# Mutations in a minibinder against a PIN family protein

The target was a putative toxin-antitoxin system toxin component of the PIN family, from Bacteroidota.

Target sequence: MKNKFFVFDTNTLISASIAYTSNPKKAVDKARRVGKLLFSNETLNELSLVLMRRKFDKYISLEDRLVYLQRVEKEATIRVTTSNFTDCRDVKDNIFLNLAFDWNAECIISGDTDLLILNPFKEIPIITPTQFLEQYS

Starting binder sequence: QEPSDFFQQMMASFELGQEDFLRRFAKRNPEIFKDFIKDLRRYEKTHPDLNKKAVEFFKEVYKNL

The two are predicted to dock like this:
Amino acid sequence: MKNKFFVFDTNTLISASIAYTSNPKKAVDKARRVGKLLFSNETLNELSLVLMRRKFDKYISLEDRLVYLQRVEKEATIRVTTSNFTDCRDVKDNIFLNLAFDWNAECIISGDTDLLILNPFKEIPIITPTQFLEQYS
Amino acid sequence: QEPSDFFQQMMASFELGQEDFLRRFAKRNPEIFKDFIKDLRRYEKTHPDLNKKAVEFFKEVYKNL
Repeated sequence: MKNKFFVFDTNTLISASIAYTSNPKKAVDKARRVGKLLFSNETLNELSLVLMRRKFDKYISLEDRLVYLQRVEKEATIRVTTSNFTDCRDVKDNIFLNLAFDWNAECIISGDTDLLILNPFKEIPIITPTQFLEQYS
Repeated sequence: QEPSDFFQQMMASFELGQEDFLRRFAKRNPEIFKDFIKDLRRYEKTHPDLNKKAVEFFKEVYKNL
């Protein structure tokens, strides 16, 4: 059976960590059931740095953020990227395009308008968590 | 094998003085903490610049679980 790869942007993964009944959380859980969450070292490092910001202290405890990070890293499929796309207005977001293209991801799941406007990217869908849940019912 | 981001955040928490938090974390998450200790022991041998006070602290916490 061919493995399906799914790329989530950082904010979607953080939203999933905040609320376990949200569409981001449901999308992450579904992607794990039907395939694998795809990461690069760059996308994991961004998740770690953003997740540990003090602004999240009032939404999720430090303990729950560390547990979440550990779970994500344990279950991640980690790949090295070589592409250097520049299509994103925010330069840091190109890491998601590089990853998805280099490793033939099924889609990129994001709520970021700057990513979503690029849909489809080299025939890779860029869709919201809600659209992902509707498409993979 | 490079240390995970999780491992690095645990070490950083010690360096920030969050020892009481780390003791509670270990008690509430013993399986995660066991995995962390396995990594700590492995990296002790391959990363001589690890914070030795952090290593001593985490080993003491594990011994008392």

Every structure and binding outcome described here was predicted by computation, and none was measured.

## Round 1: Ser13Val

Ser13, in the binder's first helix, had no stable target contact. Carrying Ser13Val, the binder was predicted to attach far less firmly than its parent, the best design so far. Valine lay against target Met52, Leu62 and Leu66, but the binder sat differently, suggesting that these contacts came at the cost of a better arrangement. The mutation was discarded.

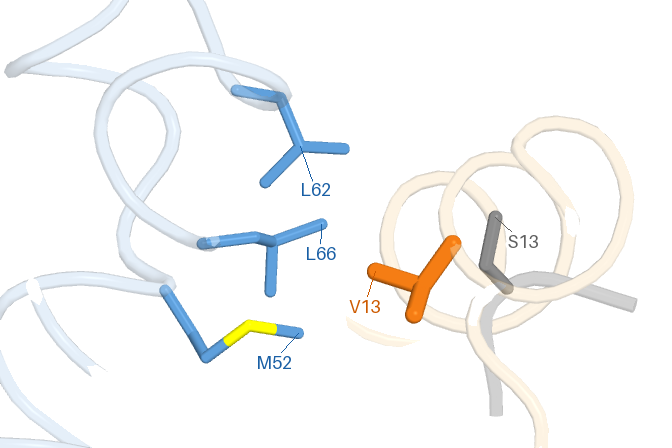
Ser13Val, with the old side chain in gray, the new one in orange, and target Met52, Leu62 and Leu66 in blue. These views use one predicted model apiece and draw its polar contacts as dashes; only those that persist from model to model count as bonds in the text.

## Round 2: Glu2Lys, Arg24Lys and Ala54Gly

Binder Glu2 (opening loop), Arg24 (second helix) and Ala54 (fourth helix) all lacked lasting target contacts. Given Glu2Lys, Arg24Lys and Ala54Gly, the binder was expected to bind better, and it became the parent. Lys2 merely grazed target Asn41 and the others stayed clear, so the contacts did not explain the gain.

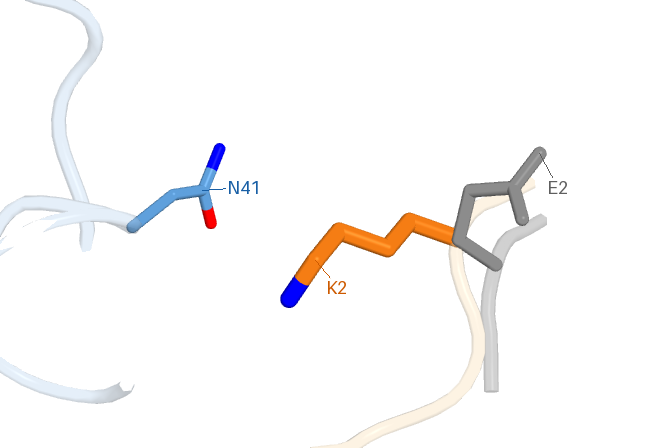
Glu2Lys beside target Asn41.

## Round 3: Asn29Tyr

Asn29, in the loop after the binder's second helix, hydrogen-bonded to target Glu63. In the model, Asn29Tyr appeared to leave the binder much worse at binding, and it was dropped. Tyrosine rested on target Glu63 and Val67 and bonded to Asp64, apparently a poor exchange for the small amide's bond to Glu63.

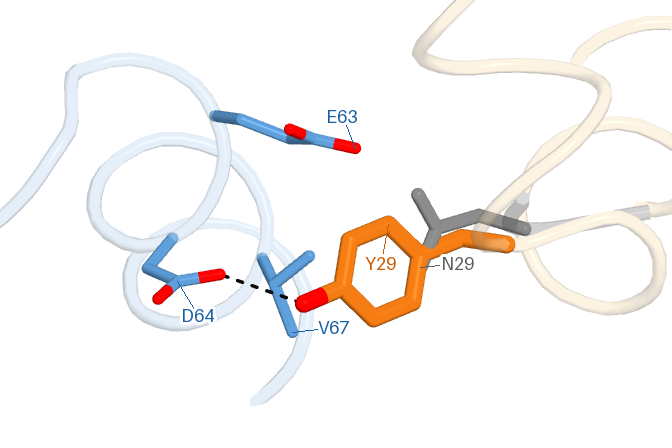
Asn29Tyr with target Glu63, Asp64 and Val67.

## Round 4: Ser4Tyr

Ser4, in the binder's opening loop, only brushed target Glu73. With Ser4Tyr, predicted attachment was far weaker, and the parent stood. The variant could not be placed reliably, perhaps because a large ring did not fit at this edge of the interface.

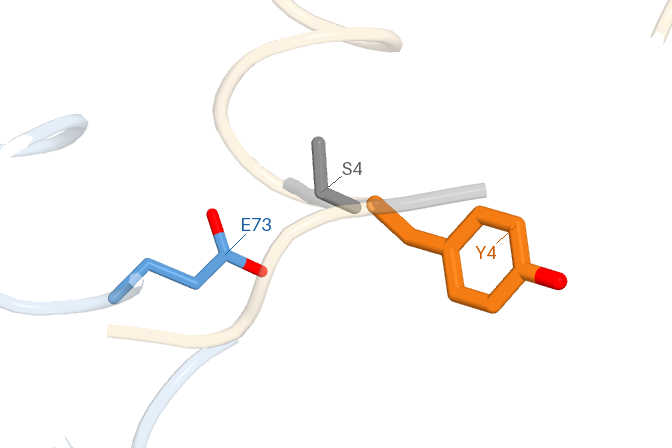
Ser4Tyr laid onto the parent's pose, near target Glu73.

## Round 5: Met10Leu, Phe21Tyr and Phe25Ile

Met10, in the binder's first helix, grazed target Leu66. From its second helix, Phe21 and Phe25 both covered target Glu63 and Leu66, and reached Leu62 and Val67 respectively. Given Met10Leu, Phe21Tyr and Phe25Ile, the binder was expected to bind far worse, and the set was rejected. No dependable binding arrangement emerged. Disturbed aromatic packing was a plausible cause, although no mutation could be singled out.

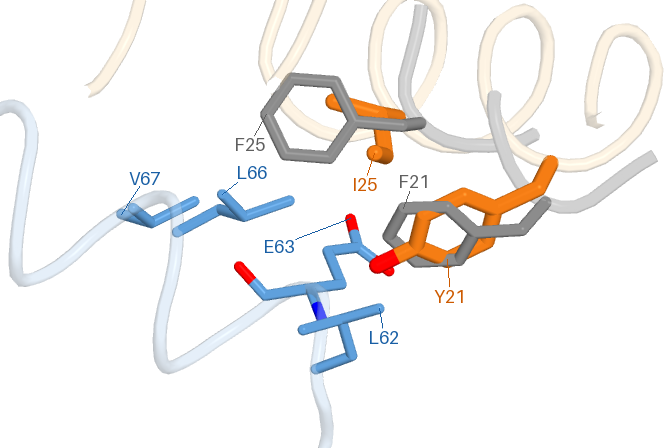
Phe21Tyr and Phe25Ile with target Leu62, Glu63, Leu66 and Val67.

## Round 6: Gln9Met

Gln9, in the binder's first helix, hydrogen-bonded to target Ser48 and leaned on Met52. In the model, Gln9Met appeared to weaken binding, and it was not kept. Methionine touched target Ser48, Met52, Leu66 and Leu69, while binder Asp5 gained a bond to Ser48. The wider packing probably failed to replace what the glutamine amide had supplied.

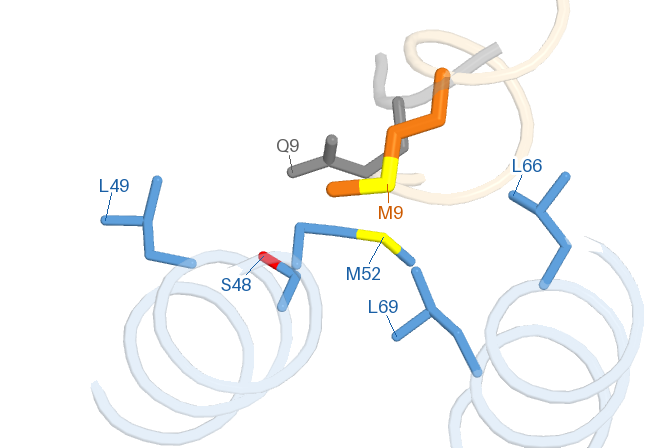
Gln9Met among target Ser48, Leu49, Met52, Leu66 and Leu69.

## Round 7: Lys2Arg, Phe6Leu and Arg28Lys

Binder Lys2 grazed target Asn41. Phe6, in the first helix, lay on target Leu66, Leu69 and Gln70, its backbone bonded to Glu73, while Arg28, in the second, formed a salt bridge with target Glu63. Carrying Lys2Arg, Phe6Leu and Arg28Lys, the binder was predicted to attach much less firmly, and the parent remained. Its placement was uncertain, suggesting that preserving charge and hydrophobicity was insufficient when side-chain shapes changed.

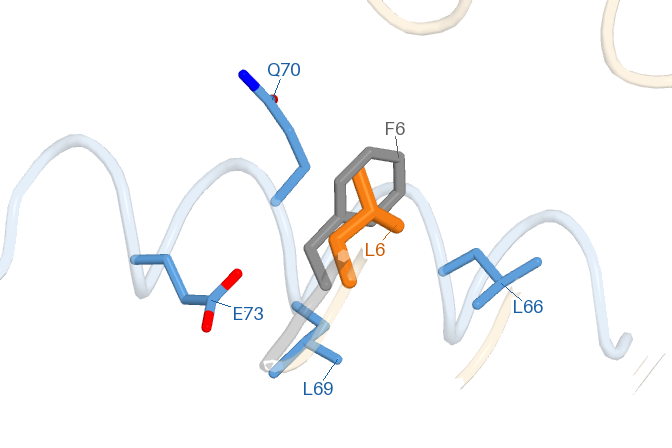
Phe6Leu with target Leu66, Leu69, Gln70 and Glu73.

## Round 8: Arg28Tyr

Binder Arg28 lay against target Glu63 and paired with its charge. Given Arg28Tyr alone, the binder was expected to bind far worse, and arginine was retained. The model found no convincing position for the variant, probably because neutral tyrosine could not maintain the salt bridge.

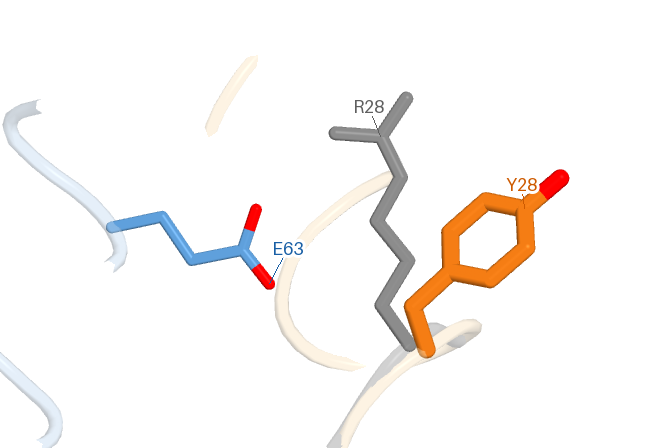
Arg28Tyr laid onto the parent's pose, beside target Glu63.

## Round 9: Asp5Ser, Phe21Ile and Ile32Met

Asp5, in the binder's first helix, hydrogen-bonded to target Asn45, touched Ser48 and bonded through its backbone to the similarly charged Glu73. Binder Phe21 covered target Leu62, Glu63 and Leu66, and Ile32, in the binder's third helix, met target Val67 and Gln70. In the model, Asp5Ser, Phe21Ile and Ile32Met appeared to leave binding worse, and they were discarded.

Ser5 kept only the backbone bond, and Ile21 reached only target Leu62, whereas Met32 added target Arg71. Binder Gln9 lost its bond to target Ser48 but reached Leu69, and binder Met10 settled against target Leu66. The combined losses presumably outweighed the gains.

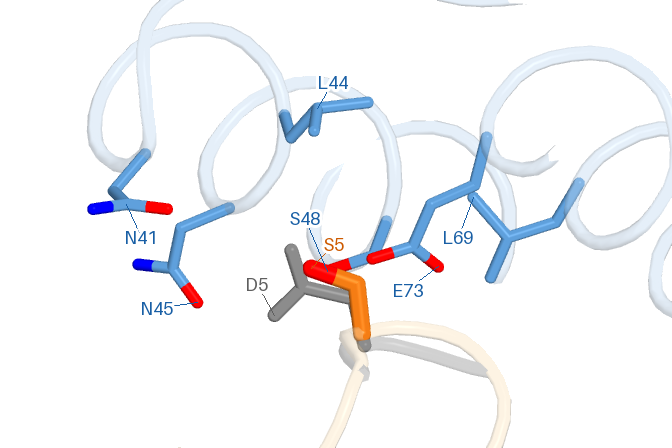
Asp5Ser with target Asn41, Leu44, Asn45, Ser48, Leu69 and Glu73.

## Round 10: Leu40Ala

Leu40, in the binder's third helix, made no persistent target contact. Carrying Leu40Ala, the binder was predicted to attach more firmly, and it became the parent. Alanine also stayed off the target, but binder Gln9 gained contact with target Leu69. The smaller residue may have acted indirectly, by adjusting how the binder's helices packed.

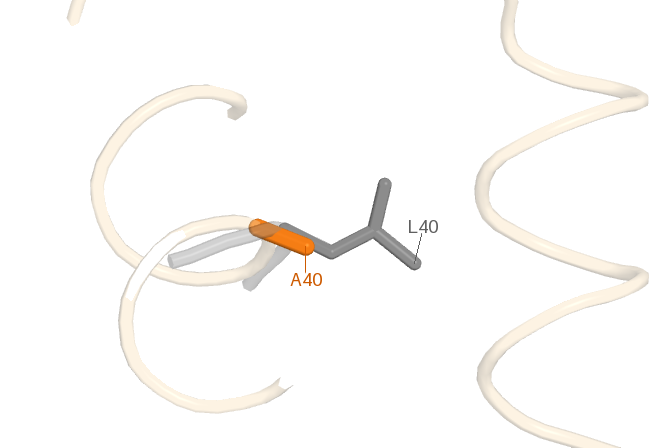
Leu40Ala, with no target residue close enough to be drawn.

## Round 11: Lys2Glu, Lys24Arg and His47Phe

Binder Lys2 now rested on target Asn41, while binder Lys24 and the loop residue His47 had no stable contacts. Given the reversions Lys2Glu and Lys24Arg together with His47Phe, the binder was expected to bind much worse, and the set was dropped. None of the new residues engaged the target, and binder Gln9 lost target Leu69. These small changes did not readily explain so large a decline.

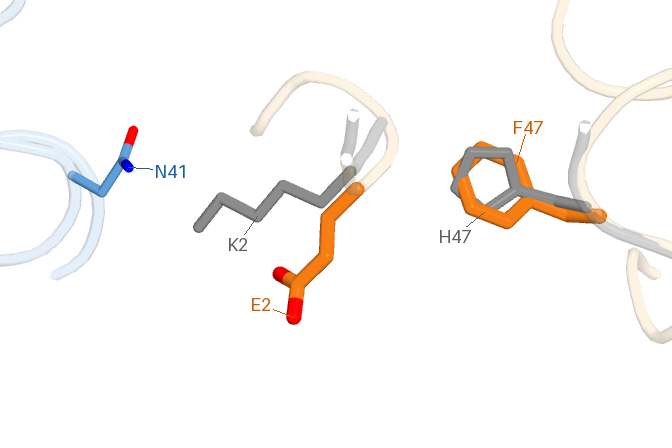
Lys2Glu and His47Phe, with target Asn41.

## Round 12: Lys2Asn

Lys2Asn replaced only the binder lysine lying against target Asn41. In the model, it appeared to leave binding about the same, and the parent was kept. Asparagine made no lasting contact, implying that neither this contact nor the positive charge mattered much.

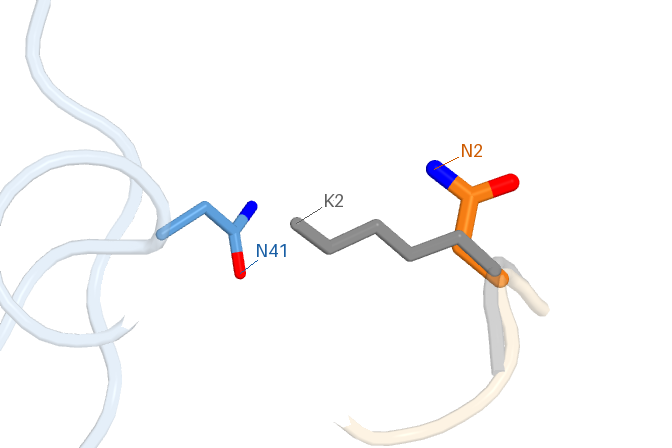
Lys2Asn near target Asn41.

## Round 13: Asn29Phe

Asn29Phe removed the binder amide that bonded to target Glu63. Carrying it, the binder was predicted to attach far less firmly, so asparagine stayed. No reliable placement was found. As with tyrosine, a bulky ring seemed a poor substitute for a compact hydrogen-bond donor beside this acidic patch.

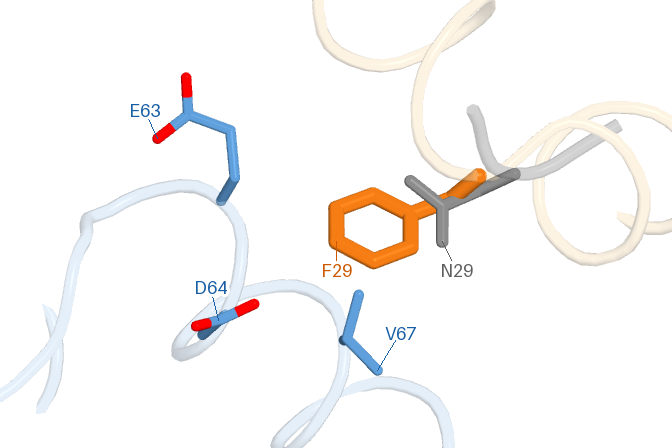
Asn29Phe with target Glu63, Asp64 and Val67.

## Round 14: Lys2Ser, Phe6Tyr and Ile32Leu

Binder Lys2 touched target Asn41, Phe6 covered target Leu66, Leu69 and Gln70, and Ile32 met target Val67 and Gln70. Given Lys2Ser, Phe6Tyr and Ile32Leu, the binder was expected to bind far worse, and the set was rejected. Ser2 lost contact, while Tyr6 and Leu32 kept the same partners in a shifted pose. The added hydroxyl or altered branching may have spoiled the fit, but neither was tested alone.

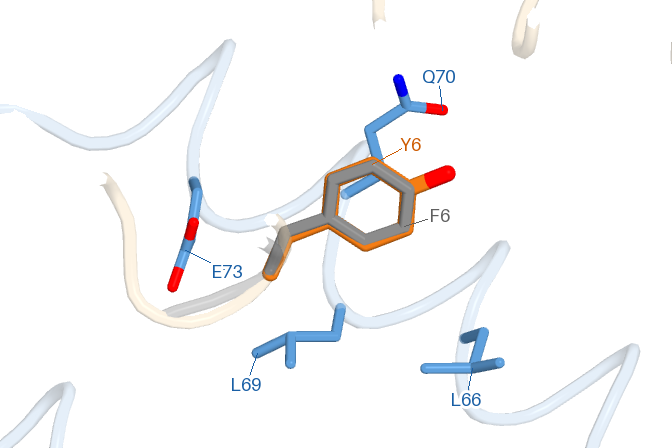
Phe6Tyr with target Leu66, Leu69, Gln70 and Glu73.

## Round 15: Asp5Phe

In this parent, binder Asp5 touched target Ser48 and bonded through its backbone to Glu73, placing two negative charges close together. In the model, Asp5Phe appeared to improve binding, and it was carried forward. Phenylalanine kept the backbone bond and spread across target Asn41, Leu44, Asn45, Ser48 and Glu73. Broader packing and relief of charge repulsion could both have contributed.

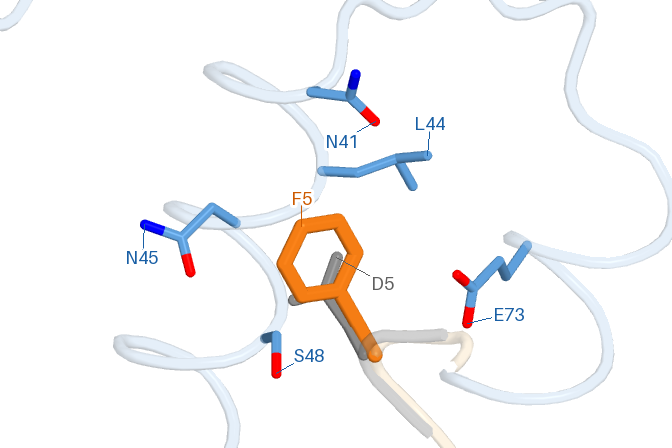
Asp5Phe with target Asn41, Leu44, Asn45, Ser48 and Glu73.

## Round 16: Phe25Asn

Binder Phe25 lay across target Glu63, Leu66 and Val67. With Phe25Asn, predicted attachment was far weaker, and the parent stood. The variant's position was uncertain, probably because a small polar amide could not cover the nonpolar surface beneath the ring.

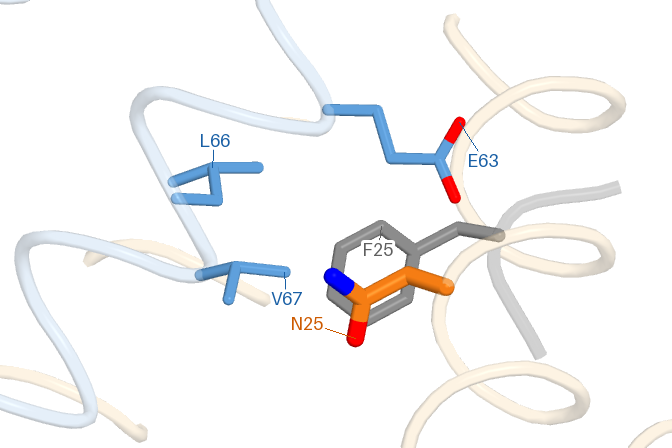
Phe25Asn with target Glu63, Leu66 and Val67.

## Round 17: Lys2Tyr

Binder Lys2 only brushed target Asn41 in this parent. Given Lys2Tyr, the binder was expected to bind about as well, and lysine was retained. Tyrosine found no steady partner, again suggesting a peripheral position.

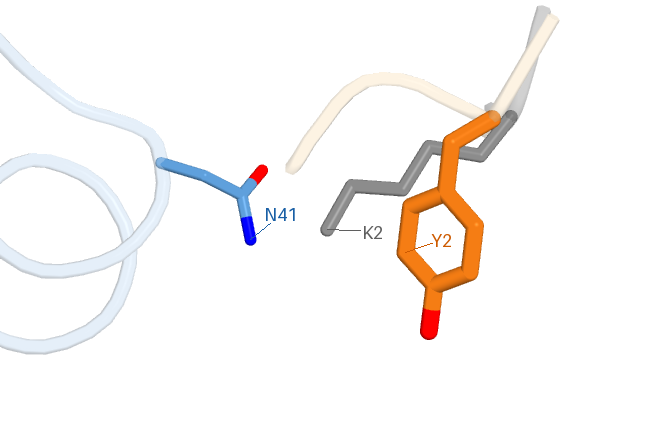
Lys2Tyr near target Asn41.

## Round 18: Phe6Trp

Binder Phe6 rested on target Leu66 and Gln70, its backbone bonded to Glu73. In the model, Phe6Trp appeared to leave binding much worse, and it was discarded. Tryptophan kept that bond, touched target Leu69 and Gln70, and hydrogen-bonded to the backbone of Leu66. Binder Met10 gained contact with target Leu66, but binder Gln9 lost its bond to target Ser48, suggesting that the larger ring disturbed its surroundings.

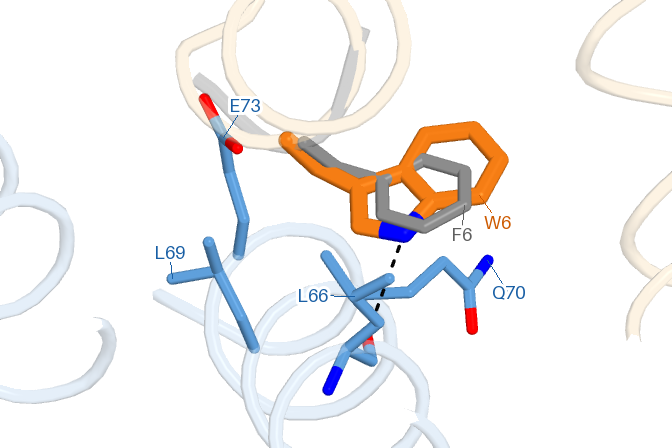
Phe6Trp with target Leu66, Leu69, Gln70 and Glu73.

## The resulting design and the target's preferences

The best design carried Glu2Lys, Asp5Phe, Arg24Lys, Leu40Ala and Ala54Gly. It was predicted to bind far better than the starting design, through a confidently modelled interface.

Final binder sequence: QKPSFFFQQMMASFELGQEDFLRKFAKRNPEIFKDFIKDARRYEKTHPDLNKKGVEFFKEVYKNL

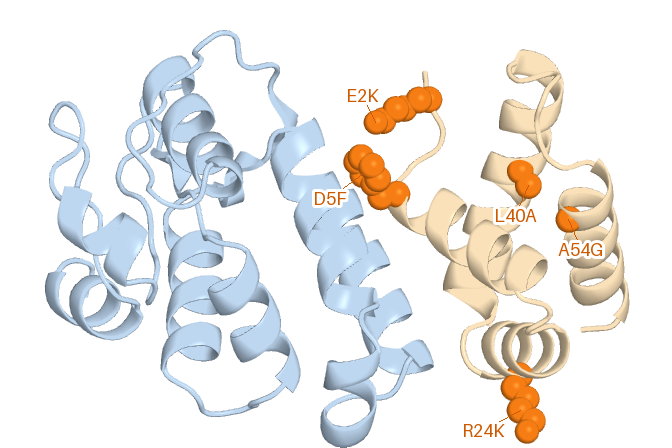
The final complex, with the target in pale blue, the binder in pale orange and the side chains that differ from the start as orange spheres.

The predictions favored phenylalanine at binder positions 6, 21 and 25, gathered around target Leu66, with Ile32 alongside on target Val67 and Gln70. Positions 21 and 32 changed only in combinations, so their requirements were less certain. At position 5, a ring reaching the target helix from Asn41 to Ser48 was preferred to an acid beside Glu73. Away from the interface, alanine was favored over leucine at position 40, while the peripheral position 2 accepted lysine, asparagine or tyrosine.

Around the aromatic core, the predictions favored specific polar partners: binder Gln9 for target Ser48, and binder Arg28 and Asn29 for target Glu63. They disfavored tyrosine at positions 4 and 28, either tested ring at 29, tryptophan at 6 and asparagine at 25. They also weighed against extra hydrophobic contact that cost a hydrogen bond or moved the binder, as with Met9 and Val13.